Researcher: The target is a probable transcription termination protein, NusA, from the Asgard group, or possibly one domain of it: MWIKLSASGIKLSVEQMKTMRIFEGVTKVSPLDCIIDKKLDRIIFLVKRGTVGMAIGRNGTNIKKLKSIFGKDVDIVENDEEPERLIKNALGPAKVLKVDVVDRKRKGKIAFVKVSRDERGLAIGKDGRNIERARVIAKRHFDIENVIIA

The starting design is a 91-residue minibinder: SPAMTPGERERFLRLKEAAAVAEIEYYQDRHGPDAAYSPEVLRFAADIADFDFDERRQRAQLDEVRRLERERGRPLTEEELRALFRRYMRQ

The two are predicted to dock like this:
């Protein structure tokens, strides 16, 4: 059930708004969005450019507190207005060489991500954690139907 | 034939994604690892990855794969699977 729209027009549930309030209280960073990923038992926060370090905290103190409070993993992703950059940020530590977004109009959008062959495993992540993070963010923020590591 | 399970649907989707990646890799092998992808190869790869089957068509395609594997007594190779998906794309 939706109670409020974010500034970007993204719908937020009561659960998401409560979760975002806790995040802000701990980190002093106001998140732009929050995705509760029940399949991989984590919460993904989208934060404004330049605020990731503050959100993580010195020596990871804030992110450790958040994991303890929520009882699940916490991911923090830096926002960007360009879909290619946001997908790159969402793939985390992997070095992304290029992102190509194919807009097929009524068929929807698909993103192809080029990484070096020795970093494909890192880009996918354990149990697909990194690629699924990119997929959820890309769908929610840019209506991109799939993200594929080429 | 029985309804497609969530696991079978996931397998089918992963095979289509692998076929799409194979098309991009084939392009790179012919044009070099740093060559810009042509709009045509990207569109073709995207069409393979998102081949427009409703759930009934996806089950039928998976059943066809299962039937071929039983007939041959072995799993289909990645090349055989990619060829099958390409054939469906031309229909």

How does it sit?

Modeller: Every structure and outcome here is computed; none comes from measurement. The binder lays helices 1 and 3 across the target's strands. Its I24, L42, A45 and A46 surround target F112, while its V21 rests against target A150. Binder E17 forms a salt bridge with target R135, hydrogen-bonds to N146 and leans on I148. Binder D47 and D50 pair with target R104, and D47 also with K107.

Researcher: Does A49->L weaken or strengthen binding to the target?

Modeller: It weakens predicted binding. Binder A49, in helix 3, only grazes target I110 and I148. Leucine offers more hydrophobic surface, yet the variant has no reliable placement, so contacts cannot explain the loss.

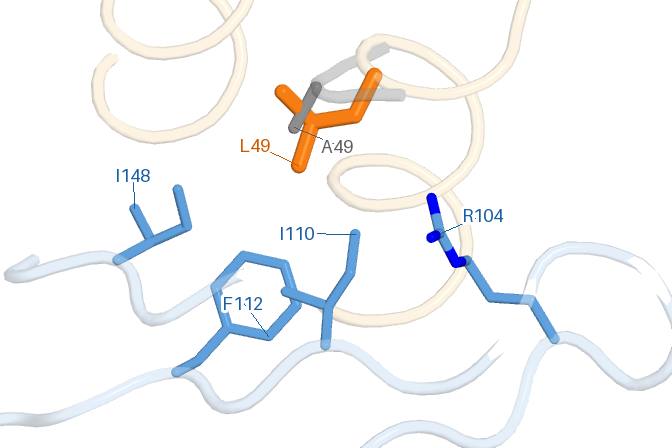
A49->L, with the old side chain gray, the new one orange and target R104, I110, F112 and I148 blue. Here and below, any dashes link polar atoms that lie close in one sampled model; the description keeps to bonds found in a majority of the models.

Researcher: Does L42->Y make this a weaker binder?

Modeller: Yes, much weaker in the prediction. Binder L42, in helix 3, lies against target D100 and F112. With tyrosine, no convincing complex emerges; its long, rigid ring may not fit that space.

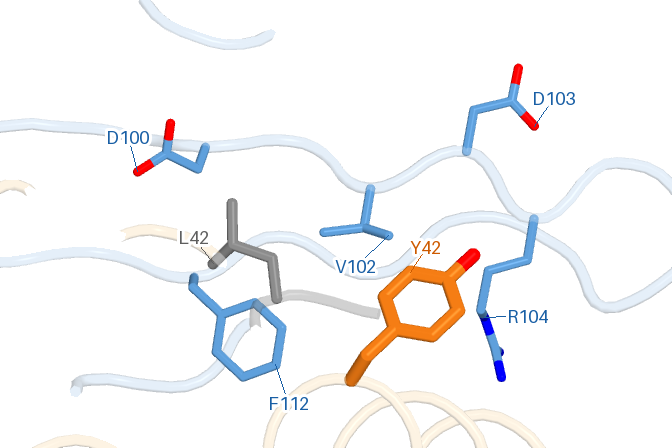
L42->Y laid onto the earlier design's pose, with target D100, V102, R104 and F112.

Researcher: Should I prioritize L42->S when choosing which binders to make?

Modeller: No, deprioritize it; predicted binding falls sharply, and the binder's position becomes uncertain. Small, polar serine probably cannot cover target F112 as leucine does.

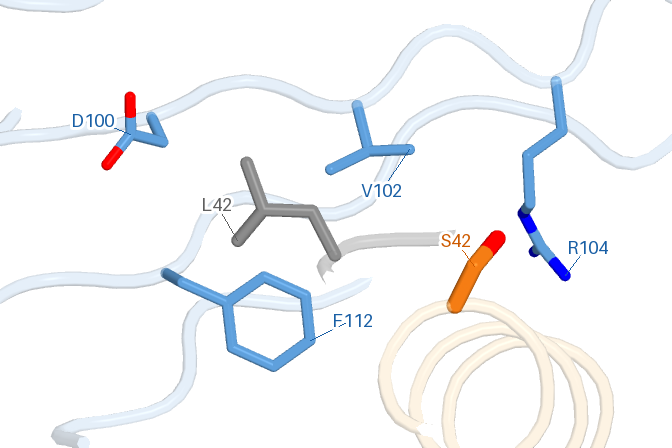
L42->S overlaid on the earlier pose, with target D100, V102, R104 and F112.

Researcher: Does L42->H weaken or strengthen binding?

Modeller: It greatly weakens modelled binding. No dependable arrangement replaces leucine's packing on target D100 and F112. Histidine is near leucine in size but flat and polar, suggesting that bulk alone is insufficient.

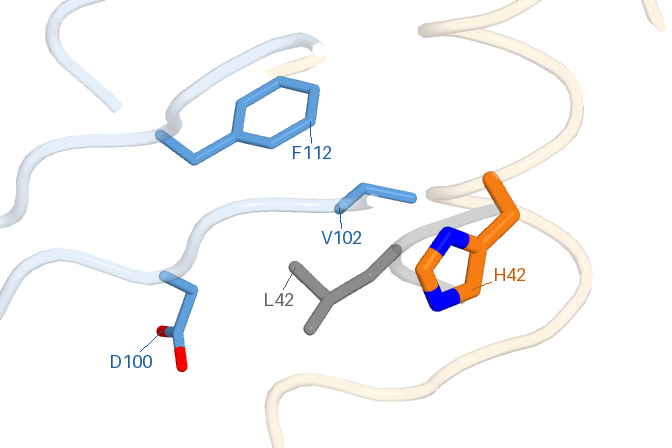
L42->H overlaid on the earlier pose, with target D100, V102 and F112.

Researcher: Does Y37->W make this a weaker binder?

Modeller: No, a far stronger one by prediction. Binder Y37, in helix 2, merely brushes target D100 and K114. Tryptophan spreads over target K98, D100, F112, V113, K114 and A150. Binder I24 loses contact with A150, and binder P33 loses its backbone hydrogen bond to K114, but the broader ring's packing apparently outweighs both. The working design now carries W37.

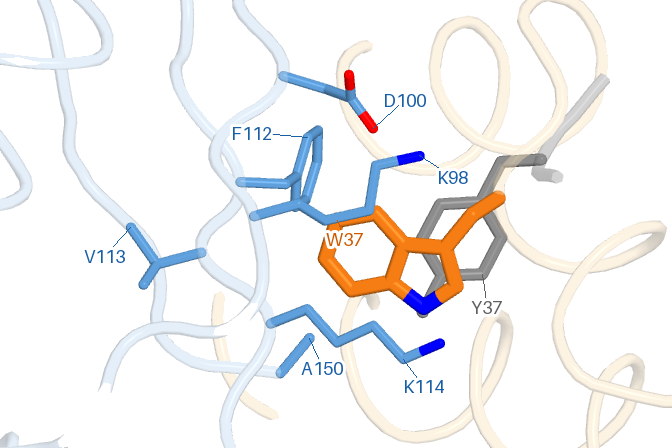
Y37->W with target K98, D100, F112, V113, K114 and A150.

Researcher: With W37 in place, should I prioritize A49->L?

Modeller: No; expected binding falls. This time leucine settles against target I110, F112 and I148. Binder I24 regains target A150, binder D29 pairs with target R117, and binder D50 meets target K107. However, binder A46 loses target V102 and I110, and binder D47 loses its salt bridge to R104. The larger residue may displace helix 3 from a better seat.

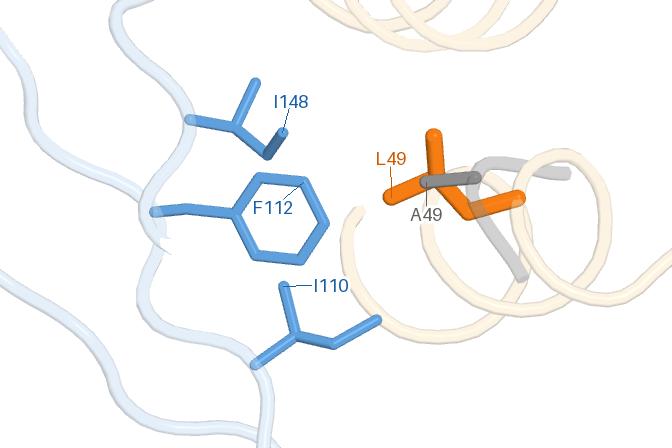
A49->L with target I110, F112 and I148.

Researcher: Does A20->W weaken or strengthen binding?

Modeller: It weakens computed binding severely. Binder A20, in helix 1, just reaches target F112. With tryptophan, the binder cannot be placed with confidence, perhaps because the ring crowds the residues already around F112.

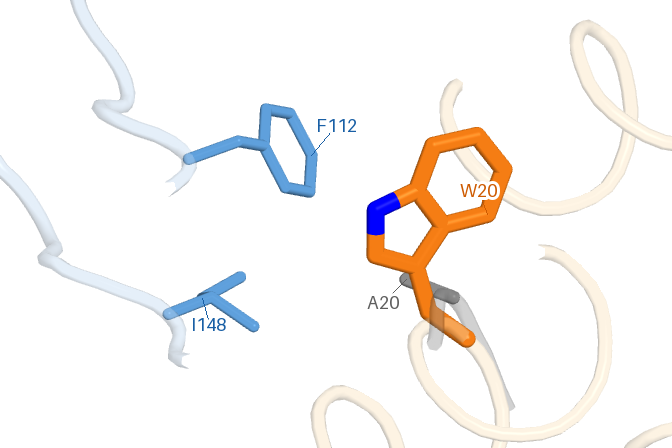
A20->W overlaid on the earlier pose, with target F112 and I148.

Researcher: Does L42->P make this a weaker binder?

Modeller: Yes, it is predicted to be far weaker, with no trustworthy bound structure. Proline removes the leucine that meets target D100 and F112 and, lacking a backbone amide hydrogen, may also distort helix 3.

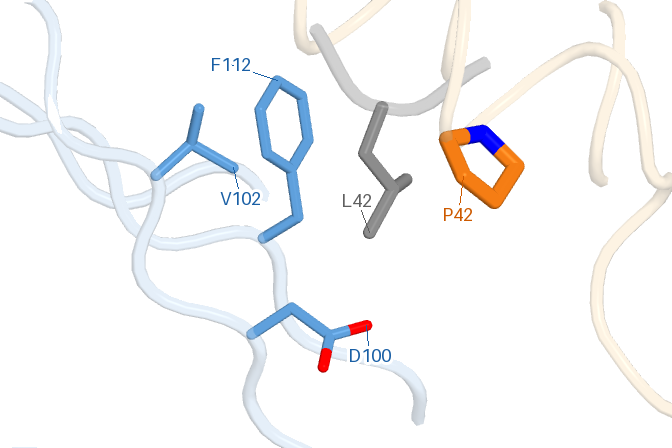
L42->P with target D100, V102 and F112.

Researcher: Should I prioritize V21->A?

Modeller: No; predicted binding drops steeply. Binder V21, in helix 1, covers target A150, and trimming it leaves the docking unresolved. Valine's two methyl groups may provide packing that holds this helix in place.

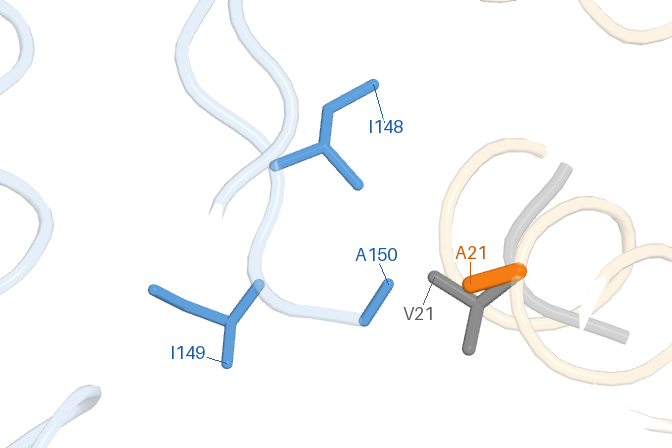
V21->A overlaid on the earlier pose, with target I148, I149 and A150.

Researcher: Does R43->F weaken or strengthen binding?

Modeller: Neither; modelled binding is about steady. Binder R43, in helix 3, already touches target V102. Phenylalanine keeps that contact and adds target R104, with no evident benefit. The working design keeps arginine.

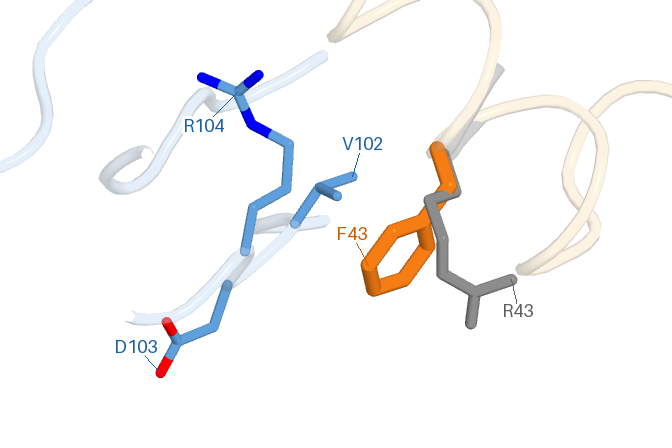
R43->F with target V102, D103 and R104.

Researcher: Does P33->D make this a weaker binder?

Modeller: No, predicted binding is essentially unchanged. Binder P33, in helix 2, skims target K114, whereas aspartate forms a salt bridge with it. The cost of drawing both charges away from water may cancel their attraction. Proline stays.

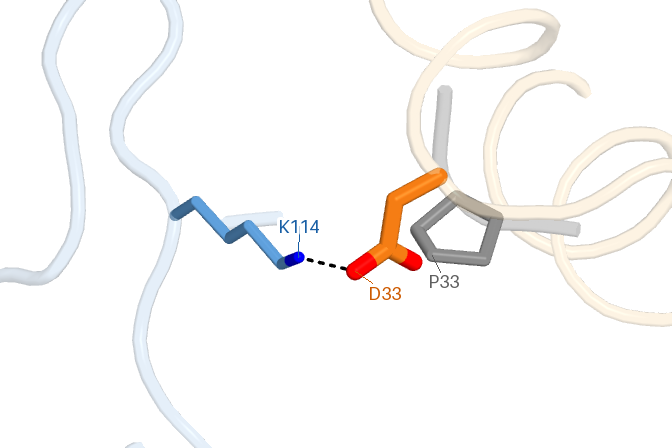
P33->D with target K114.

Researcher: Should I prioritize L42->F?

Modeller: No; computed binding falls a long way. Leucine's fit against target D100 and F112 gives way to an uncertain placement. Since phenylalanine is also hydrophobic, the position seems to need leucine's branched shape as well as its nonpolar character.

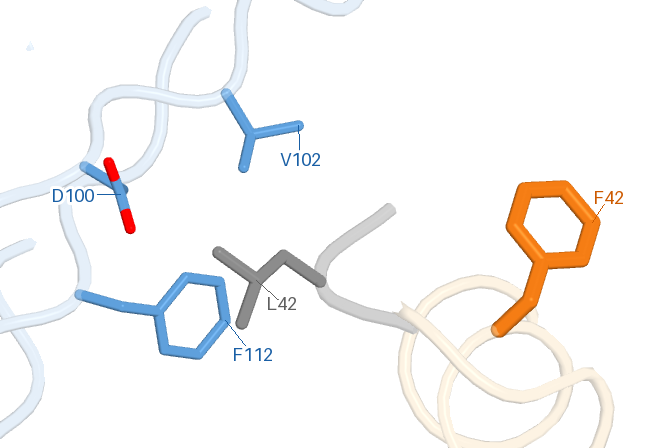
L42->F overlaid on the earlier pose, with target D100, V102 and F112.

Researcher: Does E25->Q weaken or strengthen binding?

Modeller: It greatly strengthens predicted binding. Binder E25, in helix 1, makes a salt bridge with target R120. Neutral glutamine gives that up and only lightly touches target R117, R120 and A150, while binder D50 gains packing against target I110. These contacts don't readily explain so large a gain. Q25 joins W37 in the working design.

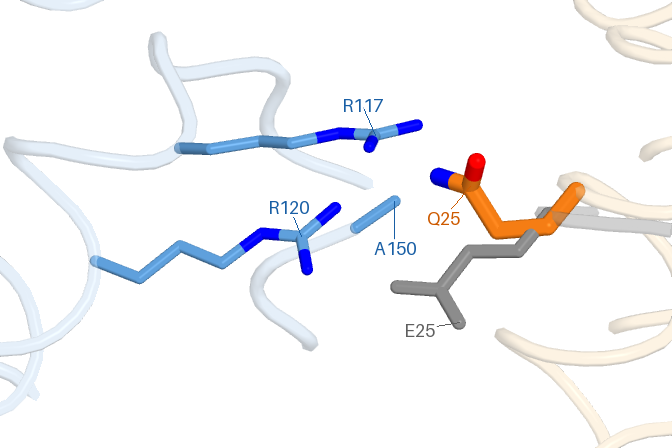
E25->Q with target R117, R120 and A150.

Researcher: Does V21->W make this a weaker binder?

Modeller: Yes, much weaker as modelled. Valine sits against target A150, but tryptophan yields no credible complex. Together with the alanine variant, this suggests a narrow range of acceptable sizes.

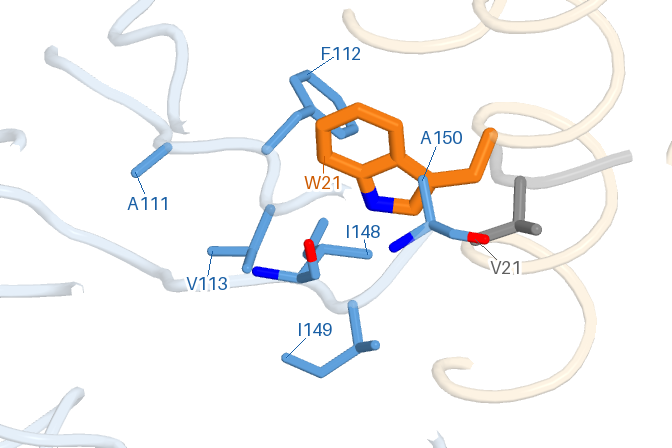
V21->W overlaid on the earlier pose, with target F112, I148, I149 and A150.

Researcher: Should I prioritize I24->Y?

Modeller: No; expected binding falls sharply. Binder I24, in helix 1, rests on target F112. Tyrosine keeps that contact, reaches target D100 and A150, and hydrogen-bonds to D100; binder A20 also closes on F112. But binder W37 loses target F112, V113 and K114, so the two rings probably compete for the same surface.

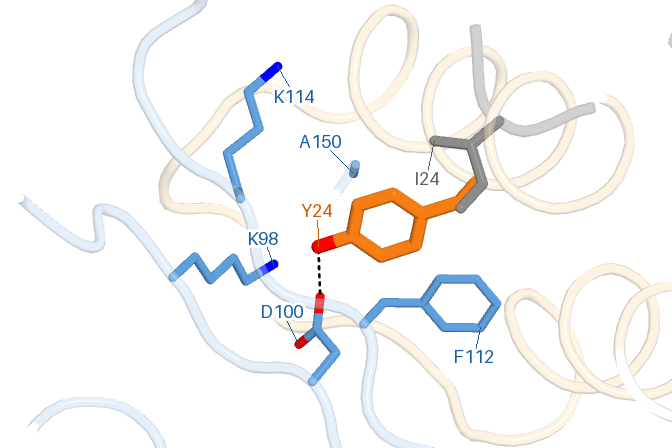
I24->Y with target K98, D100, F112, K114 and A150.

Researcher: Does A45->W weaken or strengthen binding?

Modeller: It weakens predicted binding greatly. Either residue at this helix 3 position contacts target F112. With tryptophan, target K114 gains a backbone hydrogen bond with binder P33 and a salt bridge with binder D34, and binder F53 meets target K107. Yet binder A46 and D50 both lose target I110, suggesting that the bulk pries part of helix 3 off the strands.

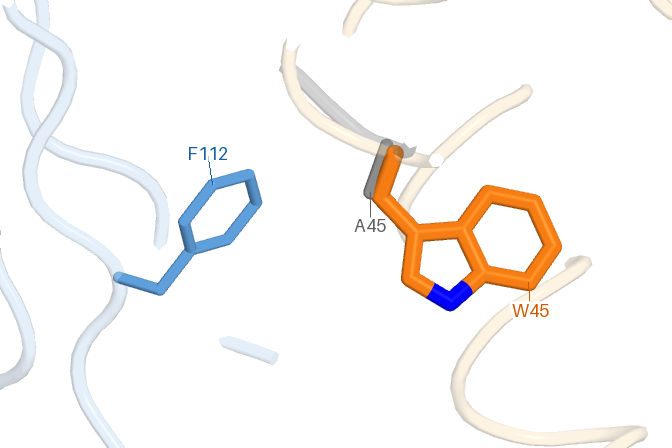
A45->W with target F112.

Researcher: Which design ranks best overall?

Modeller: The Y37->W/E25->Q variant, predicted to bind far better than the start, with a confidently modelled interface: SPAMTPGERERFLRLKEAAAVAEIQYYQDRHGPDAAWSPEVLRFAADIADFDFDERRQRAQLDEVRRLERERGRPLTEEELRALFRRYMRQ

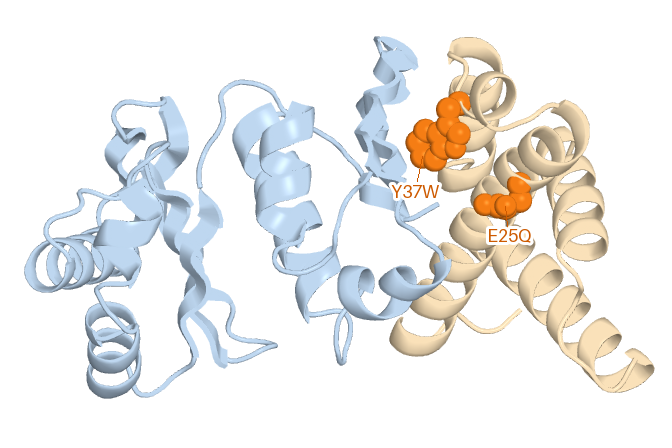
The whole final complex, with the target pale blue, the binder pale orange and the side chains that differ from the start as orange spheres.

Researcher: What does this target want from a binder?

Modeller: The predictions favor closely fitted hydrophobic packing around target F112 and A150: a broad tryptophan at binder position 37, leucine at 42, isoleucine at 24 and valine at 21, with small alanines at 20, 45 and 49. They prefer neutral glutamine to glutamate at 25, for unclear reasons. Binder A46 lies close against the strands, and acidic E17, D47 and D50 meet the target's basic R135, R104 and K107, though no variant tests these binder positions. Positions 33 and 43 tolerate the changes tried without gaining from them.

The predictions argue against replacing binder L42, resizing V21 or adding bulk at 20, 24, 45 or 49. They favor extra packing that preserves the central fit: variants that add contacts while loosening W37 or helix 3 rank lower.